# Refining a nanobody against a Pseudomonas IPT/TIG domain-containing protein

The starting design is a 123-residue nanobody (VHH), modelled against an IPT/TIG domain-containing protein from Pseudomonas.

Target sequence: MRIKLSPDANIAPNLSIVKAGETLIVNGDSFDFSPMGNGDTLPVSAITSTWFRADVEKLEDGELVITVALPNGPNASHAQRFPEDLVNVPDGPVVLPLPLPAPLEVSE

Starting nanobody: EVQLVESGGGLVQPGGSLRLSCAASGFTFSDYYMSWVRQAPGKGLEWIGVILTSGSTHYNPSLKSLVTISRDNSKNTLYLQMNSLRAEDTATYYCARVALYDGGYRVTPYDIWGQGTTVTVSS

In silico complex, binder last:
């Protein structure tokens, strides 16, 4: 599973993601993608949660590619503002980029 | 003062069953997701499952048929029931508190760990 992170400074600051196989639990709500076949696309409009920010793809090799909003607050780190994709995500609670203690300077 | 204490580990024969307990103190237990995690000797951490504040459970797909997680909020206690144990289930078993967001922007999967309890499956 690959999880792409979409920074958003205009949403609720709380996010919890748990991965259980092909199911994501996002803030306690379960989203099961196991019915998708390889090469399928699930339109984001068919997902009843605004946490999902792009169509969900199951690649021909069976890899799920899922895009989730990443809350950014006033203390956002570089890793939160320019997040790398989470690749080969293990089962369990998903580690997300952390804020810096503050004050922040943007580093490029 | 925030504490998690596991108990119930020990030696068990293959095919046996075991129930682990995790006593929580120093925090409002019912407000937290709780997980069980294990570590076999010389191996990395393996997530077993999580129980949500709603009581809903989610498991590692490879362990789902062998384990059941429950909680008793009146006793501040988390449980792990394991059945049909095999030698490969020999590990140190940890309970862990899933970190909450309280308006901060930090995500840490676990902010509190127990000391672990050792389960040995051997004849």

Residues are numbered sequentially along each chain, without an antibody numbering scheme. The binder's framework residue W47 rests on target V18, A20, D91, G92 and P93, and framework P61 meets target A20 and G21. Y33 in CDR1 hydrogen-bonds to the backbone of target G28, while L52 and H58 in CDR2 touch target G28 and I25, respectively. In CDR3, V98, P109 and Y110 gather around target P93, with P109 also reaching target V95. Binder Y101 lies against target N14 and L15, and binder Y105 against target P99.

Every structure and outcome here comes from computation, and none has been measured.

## Step 1: H58→F

When H58→F is introduced into the starting design, predicted binding is essentially unchanged. The histidine in CDR2 rests on I25 in a target strand. Phenylalanine, a less polar ring, keeps that contact and also reaches target S30, but to no evident advantage. H58 stays.

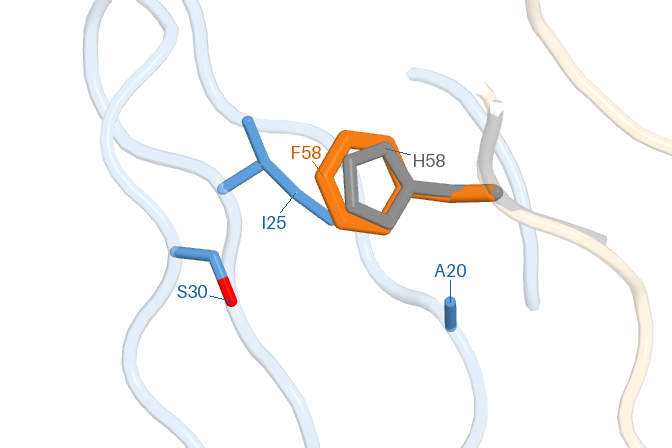
H58→F beside target A20, I25 and S30, with the old side chain in gray, the new one in orange and target residues in blue. These views use one predicted model apiece and draw its polar contacts as dashes; the text goes by what most predictions agree on, which may be fewer bonds.

## Step 2: V50→I + L52→T + G104→M

After these substitutions, the binder is expected to bind far more loosely. Beforehand, binder V50 grazes target V18, binder L52 covers target G28, and G104 in CDR3 has no steady partner. The variant cannot be placed reliably, so its contacts are unknown. Crowding at 50, lost nonpolar surface at 52 or reduced backbone freedom at 104 could each contribute. None is kept.

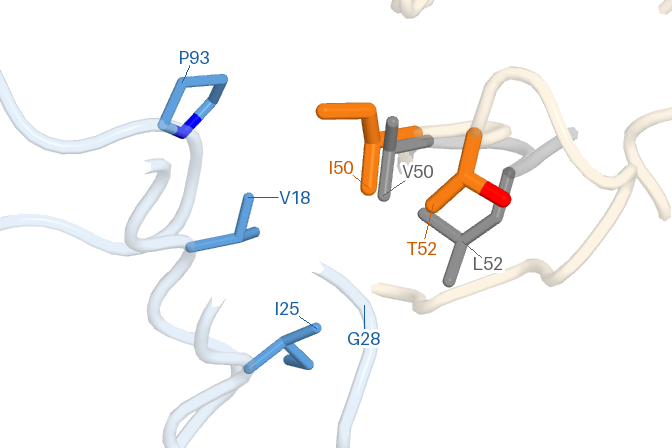
V50→I + L52→T with target V18, I25, G28 and P93.

## Step 3: Y101→I + T108→Y

In the prediction, this variant binds less strongly than the best design so far. Isoleucine at binder 101 still touches target N14 but trades L15 for S16, and binder 108 has no steady contact in either form. Elsewhere, binder H58 gains a hydrogen bond to target S30, and binder V107 meets target L98. These contacts do not explain the decline, and the starting design stands.

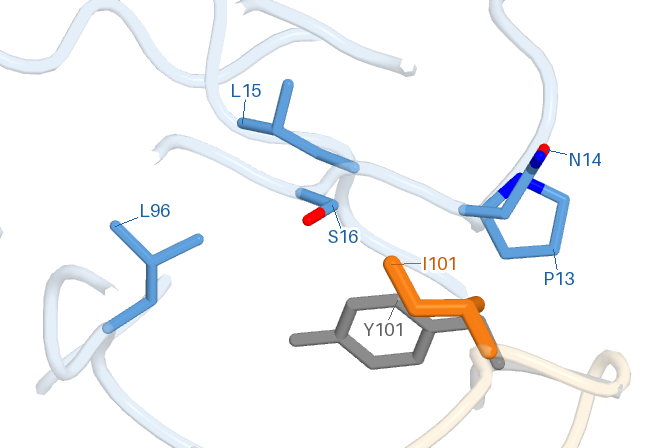
Y101→I with target N14, L15 and S16.

## Step 4: D31→S + H58→Y

Next to the best design so far, this variant is predicted to bind about equally well. Neither aspartate nor serine at 31 in CDR1 engages the target steadily. Tyrosine at binder 58 spans target I25 and S30 as phenylalanine does, suggesting that this site accepts several aromatic rings. Neither substitution is carried forward.

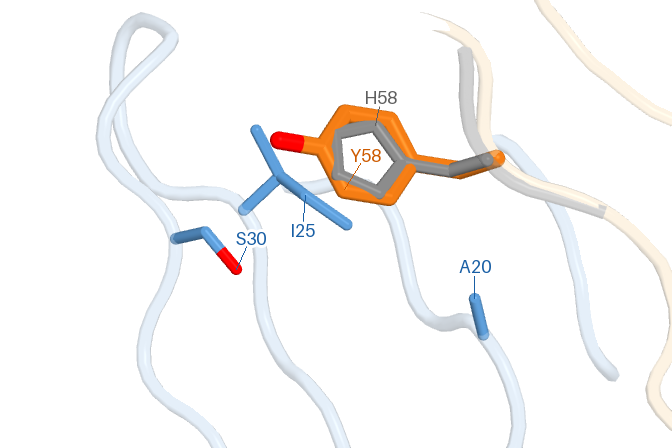
H58→Y with target A20, I25 and S30.

## Step 5: Y101→S + T108→S

In this variant, modelled binding is stronger than in the best design so far. Serine at binder 101 gives up tyrosine's contacts with target N14 and L15 and only brushes target L98 and P99. Binder 108, previously without a partner, now grazes target V95. Such light contacts hardly explain the gain, although smaller side chains may let CDR3 settle differently. Both serines are carried forward.

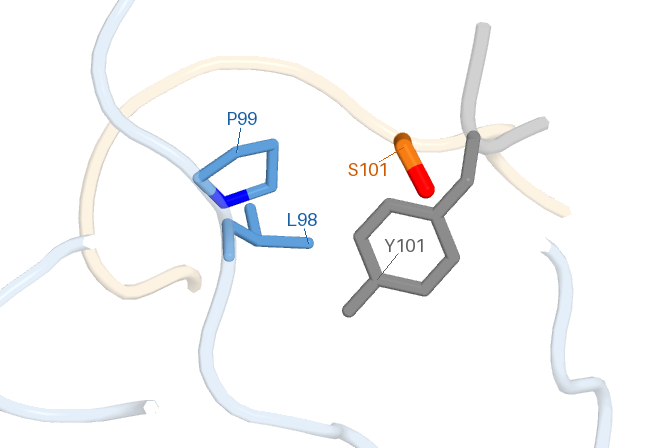
Y101→S with target L98 and P99, the old binder overlaid on the new pose.

## Step 6: H58→F + S101→Y + G103→Y

When these substitutions enter the best design so far, predicted binding improves. Binder G103 only grazes target L98, whereas Y103 lies along target P99, L100 and P101. Binder F58 adds target S30 to its I25 contact, and the restored Y101 leaves target L98 and P99 to brush N14. Binder R106 loses its packing against target L98.

Aromatic rings pack well against prolines, making Y103 a plausible contributor, though its effect is not isolated. All three substitutions are kept, alongside S108.

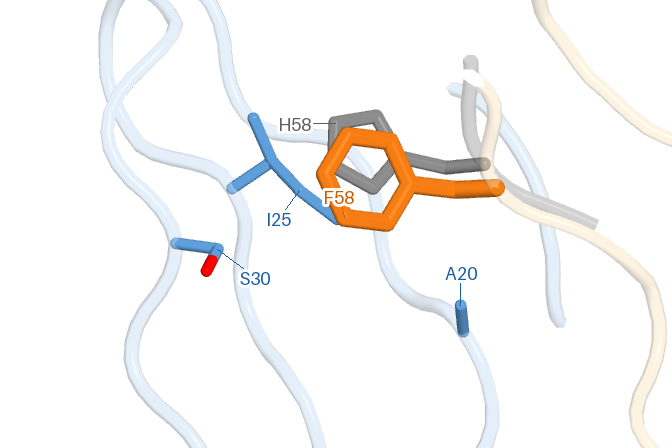
H58→F with target A20, I25 and S30.

## Step 7: V107→T

After V107→T, the binder is expected to bind as before. Valine and threonine have similar branched shapes, and both only skim target V95. Exchanging a methyl group for a hydroxyl probably matters little at so marginal a contact. V107 stays.

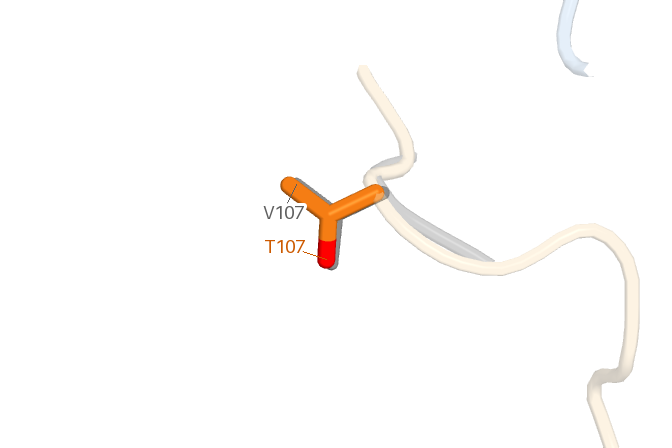
V107→T, with no target residue close enough to be drawn.

## Step 8: V98→W

The V98→W variant is predicted to bind far less strongly than the best design so far. Tryptophan retains valine's contact with target P93 and extends to target V18. However, two hydrogen bonds to the target backbone disappear: one from binder Y33 to target G28, and one between the backbones of binder G104 and target P99. The bulky indole may push neighboring parts of the interface out of register. V98 stays.

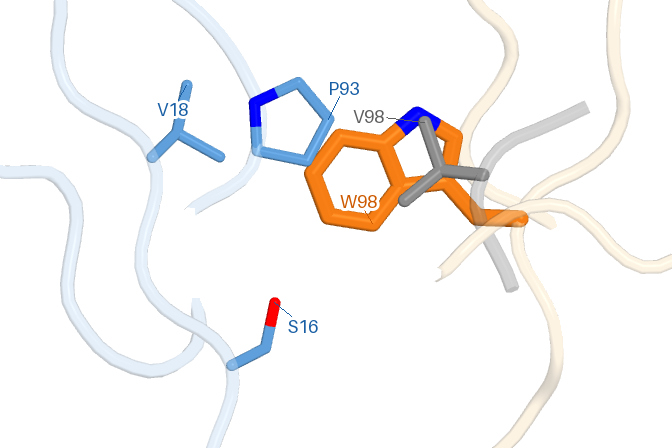
V98→W with target S16, V18 and P93.

## Step 9: G104→T + R106→F

Next to the best design so far, this variant binds far worse in the prediction. Binder 104 loses its backbone hydrogen bond with target P99, and binder 106 loses its light contacts with target V95 and L98. Neither new residue finds a steady partner. Threonine may resist a backbone shape that glycine allows, while phenylalanine removes a flexible, charged side chain. Either could disturb CDR3, and both are discarded.

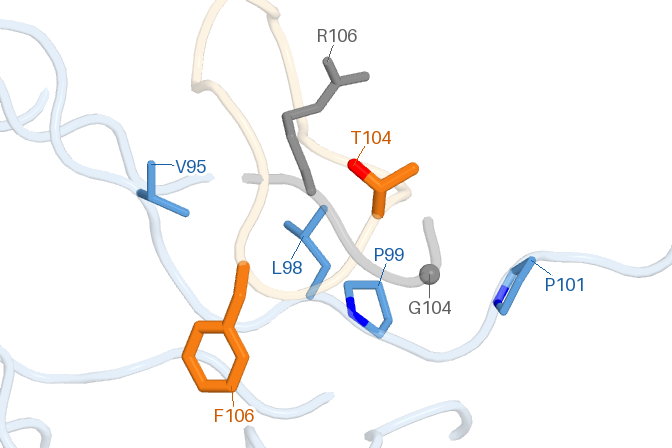
G104→T + R106→F with target V95, L98, P99 and P101.

## Step 10: Y101→R

In the Y101→R variant, modelled binding is about as strong as in the best design so far. Arginine brushes target N14 just as tyrosine does. The similar result with such different chemistry suggests that this side chain contributes little in the current pose. Y101 stays.

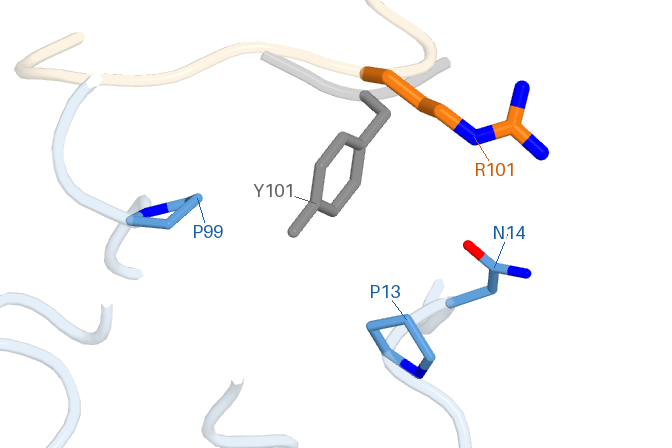
Y101→R with target P13, N14 and P99.

## Step 11: Y33→F + Y103→G + Y105→Q

When these substitutions are introduced, predicted binding is greatly weakened. Binder F33 still touches target G28 but lacks the hydroxyl needed for the hydrogen bond. Binder G103 replaces the tyrosine's packing along target P99, L100 and P101 with glancing contacts at P13, Q80 and P99. Binder 105, which previously grazes target L98, now grazes P99 too. The backbone bond from binder G104 also disappears. The loss cannot be assigned to one substitution, and all three tyrosines stay.

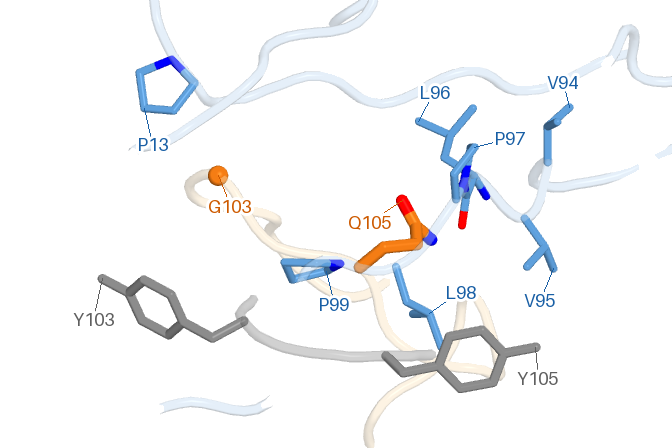
Y103→G + Y105→Q with target P13 and V94 through P99, the old binder overlaid on the new pose.

## Step 12: Y101→L + D102→F

After this pair, the binder is expected to bind more loosely. Binder 101 moves from a light touch on target N14 to rest on L96, and binder 102 leaves target L98 for P13. Binder Y105 and R106 gain packing against target P101 and L98, respectively, but binder G104 loses its backbone bond. The new contacts seem to come at the cost of a better loop arrangement. The pair is dropped.

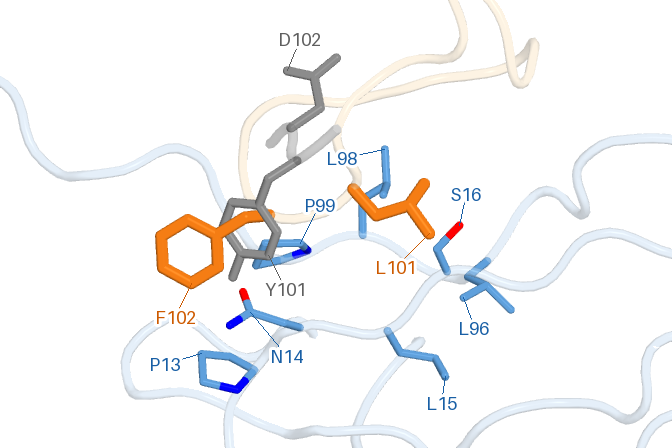
Y101→L + D102→F with target P13, N14, L96 and L98.

## Step 13: Y101→F + D102→S + Y110→D

As modelled, this variant binds far less strongly than the best design so far. The pose shifts, and binder F101 forms a backbone hydrogen bond with target L15 while nestling against target L15, L96 and L98. Binder S102 leaves target L98 and only skims P13, N14 and P99. Binder D110 loses tyrosine's contact with target P93, and the G104 backbone bond breaks. A carboxylate is probably a poor replacement for a ring beside proline, though all three substitutions may contribute. None is kept.

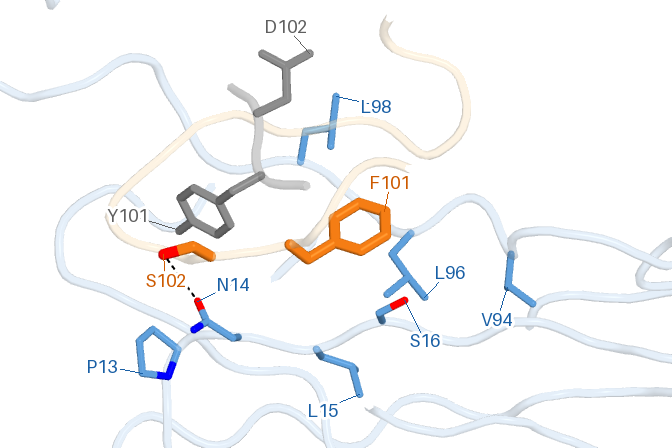
Y101→F + D102→S with target P13, N14, L15, L96 and L98.

## Step 14: V98→Y + G104→S + Y110→W

Next to the best design so far, this variant is predicted to bind far worse. The larger residues at binder 98 and 110 still touch target P93, but the pose shifts and binder P109 comes away from target V95. Binder S104 loses the backbone bond to target P99 and merely grazes P13. New packing of binder Y101 on target L15 and binder Y103 on target P13 does not compensate. As in step 8, crowding around P93 is a possible cause. The variant is set aside.

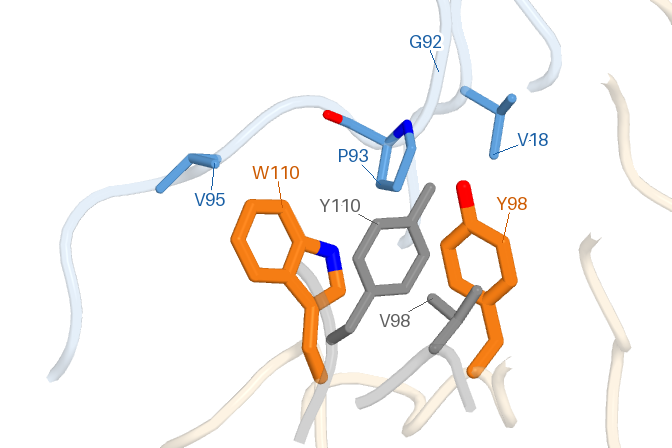
V98→Y + Y110→W with target V18, G92, P93 and V95.

## Step 15: T53→S + Y103→G

In this variant, computed binding is weaker than in the best design so far. Position 53 in CDR2 has no steady contact with either side chain. Removing the ring at binder 103 leaves only a light touch on target P99, and the neighboring G104 backbone bond is lost, although binder R106 settles onto target L98. The contacts point toward Y103→G, but an indirect effect of T53→S cannot be excluded. Neither is kept.

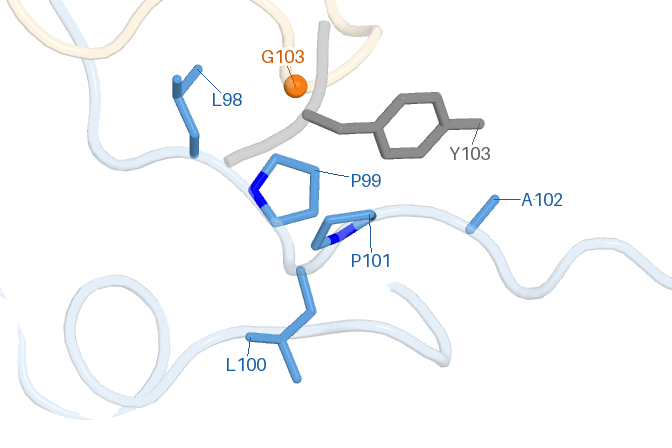
Y103→G with target L98 through A102.

## Step 16: L100→R

When L100→R is introduced into the binder's CDR3, predicted binding improves. Neither leucine nor arginine touches the target steadily, and binder Y33 loses its hydrogen bond to target G28, so the contacts do not explain the gain. Arginine might suit a solvent-facing position or influence the loop's shape. R100 is carried forward.

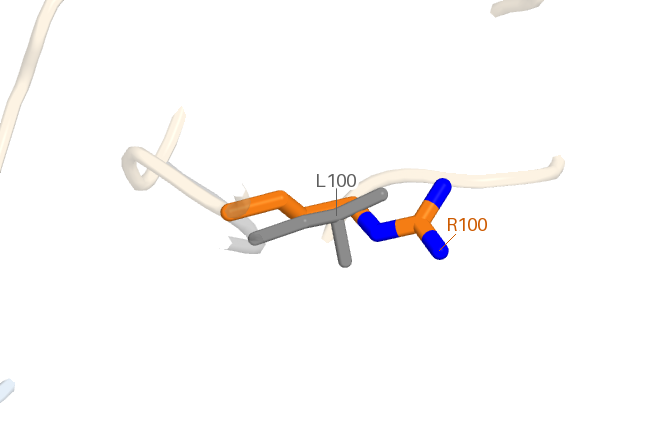
Binder L100→R, with no target residue close enough to be drawn.

## Step 17: D102→T + Y103→G + V107→I

After these substitutions, the binder is expected to bind far more loosely. Where binder D102 rests on target L98, threonine only brushes L98 and P99. Binder 103 goes from covering target P99 and P101 to grazing P99, while binder I107 skims target V95 as valine does. Binder R106 again settles onto target L98. Thinner packing along this target loop plausibly explains the loss, and the variant is dropped.

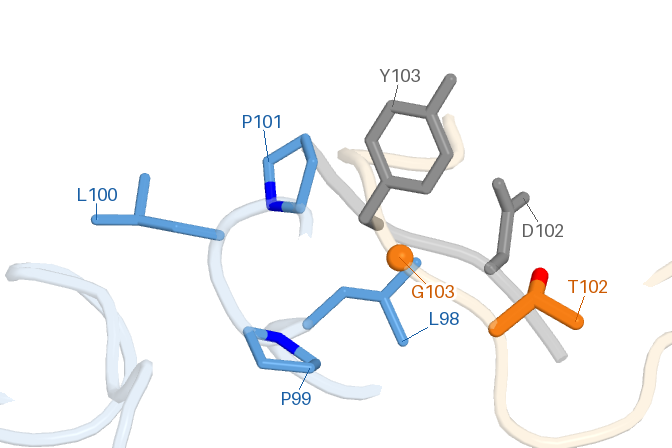
D102→T + Y103→G with target L98, P99, L100 and P101.

## Step 18: R106→F

The R106→F variant is predicted to bind far less strongly than the best design so far. Arginine only brushes target V95 and L98, whereas phenylalanine sits against L98. Meanwhile, binder Y103 loses target P101 and binder G104 loses its backbone bond to target P99. The new ring may draw CDR3 out of position. This substitution is harmful alone, so it could also account for the result in step 9. R106 stays.

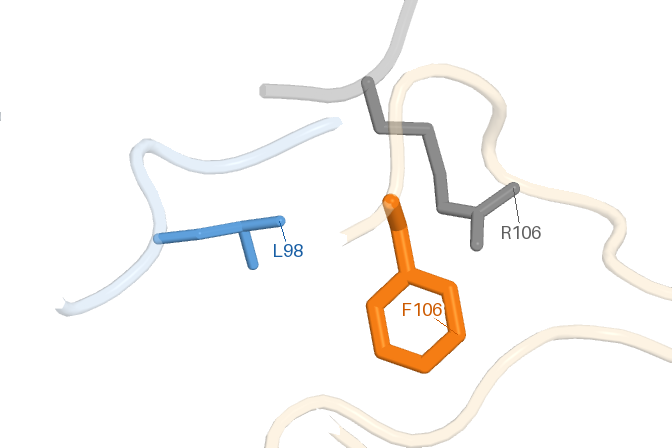
R106→F with target L98.

## The final design and what the target favors

The best design is the one from step 16, predicted to bind far better than the start and with a confidently modelled interface. Its net substitutions are H58→F + L100→R + G103→Y + T108→S.

Final nanobody: EVQLVESGGGLVQPGGSLRLSCAASGFTFSDYYMSWVRQAPGKGLEWIGVILTSGSTFYNPSLKSLVTISRDNSKNTLYLQMNSLRAEDTATYYCARVARYDYGYRVSPYDIWGQGTTVTVSS

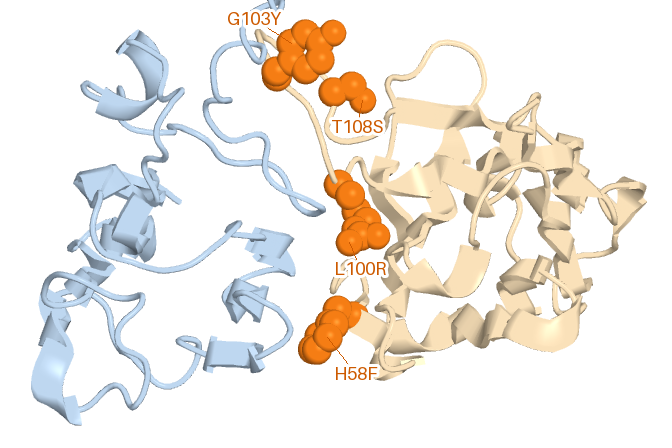
The final complex, with the target in pale blue, the binder in pale orange and side chains that differ from the start as orange spheres.

The predictions favor a binder that covers two largely nonpolar, proline-bearing patches. Around target P93, binder W47, V98, P109 and Y110 supply aromatic and compact aliphatic surfaces, with valine preferred to a bulky ring at 98. Along target L98 to P101, the favored arrangement has binder D102 against the leucine, an aromatic Y103 across the prolines, and G104 bonded to the target backbone. The preferences at these last three positions are inferred from combined substitutions.

Binder L52, F58 and P61 complete the interface, and position 58 appears to accept histidine, phenylalanine or tyrosine. Arginine is favored over leucine at binder 100 and over phenylalanine at 106, despite little or no direct contact. Binder 101 tolerates arginine, 107 tolerates threonine, and the Y33 hydrogen bond appears dispensable.

The predictions argue against crowding target P93, removing the ring at binder 103, or adding hydrophobic CDR3 contacts at the expense of the backbone bond between binder G104 and target P99.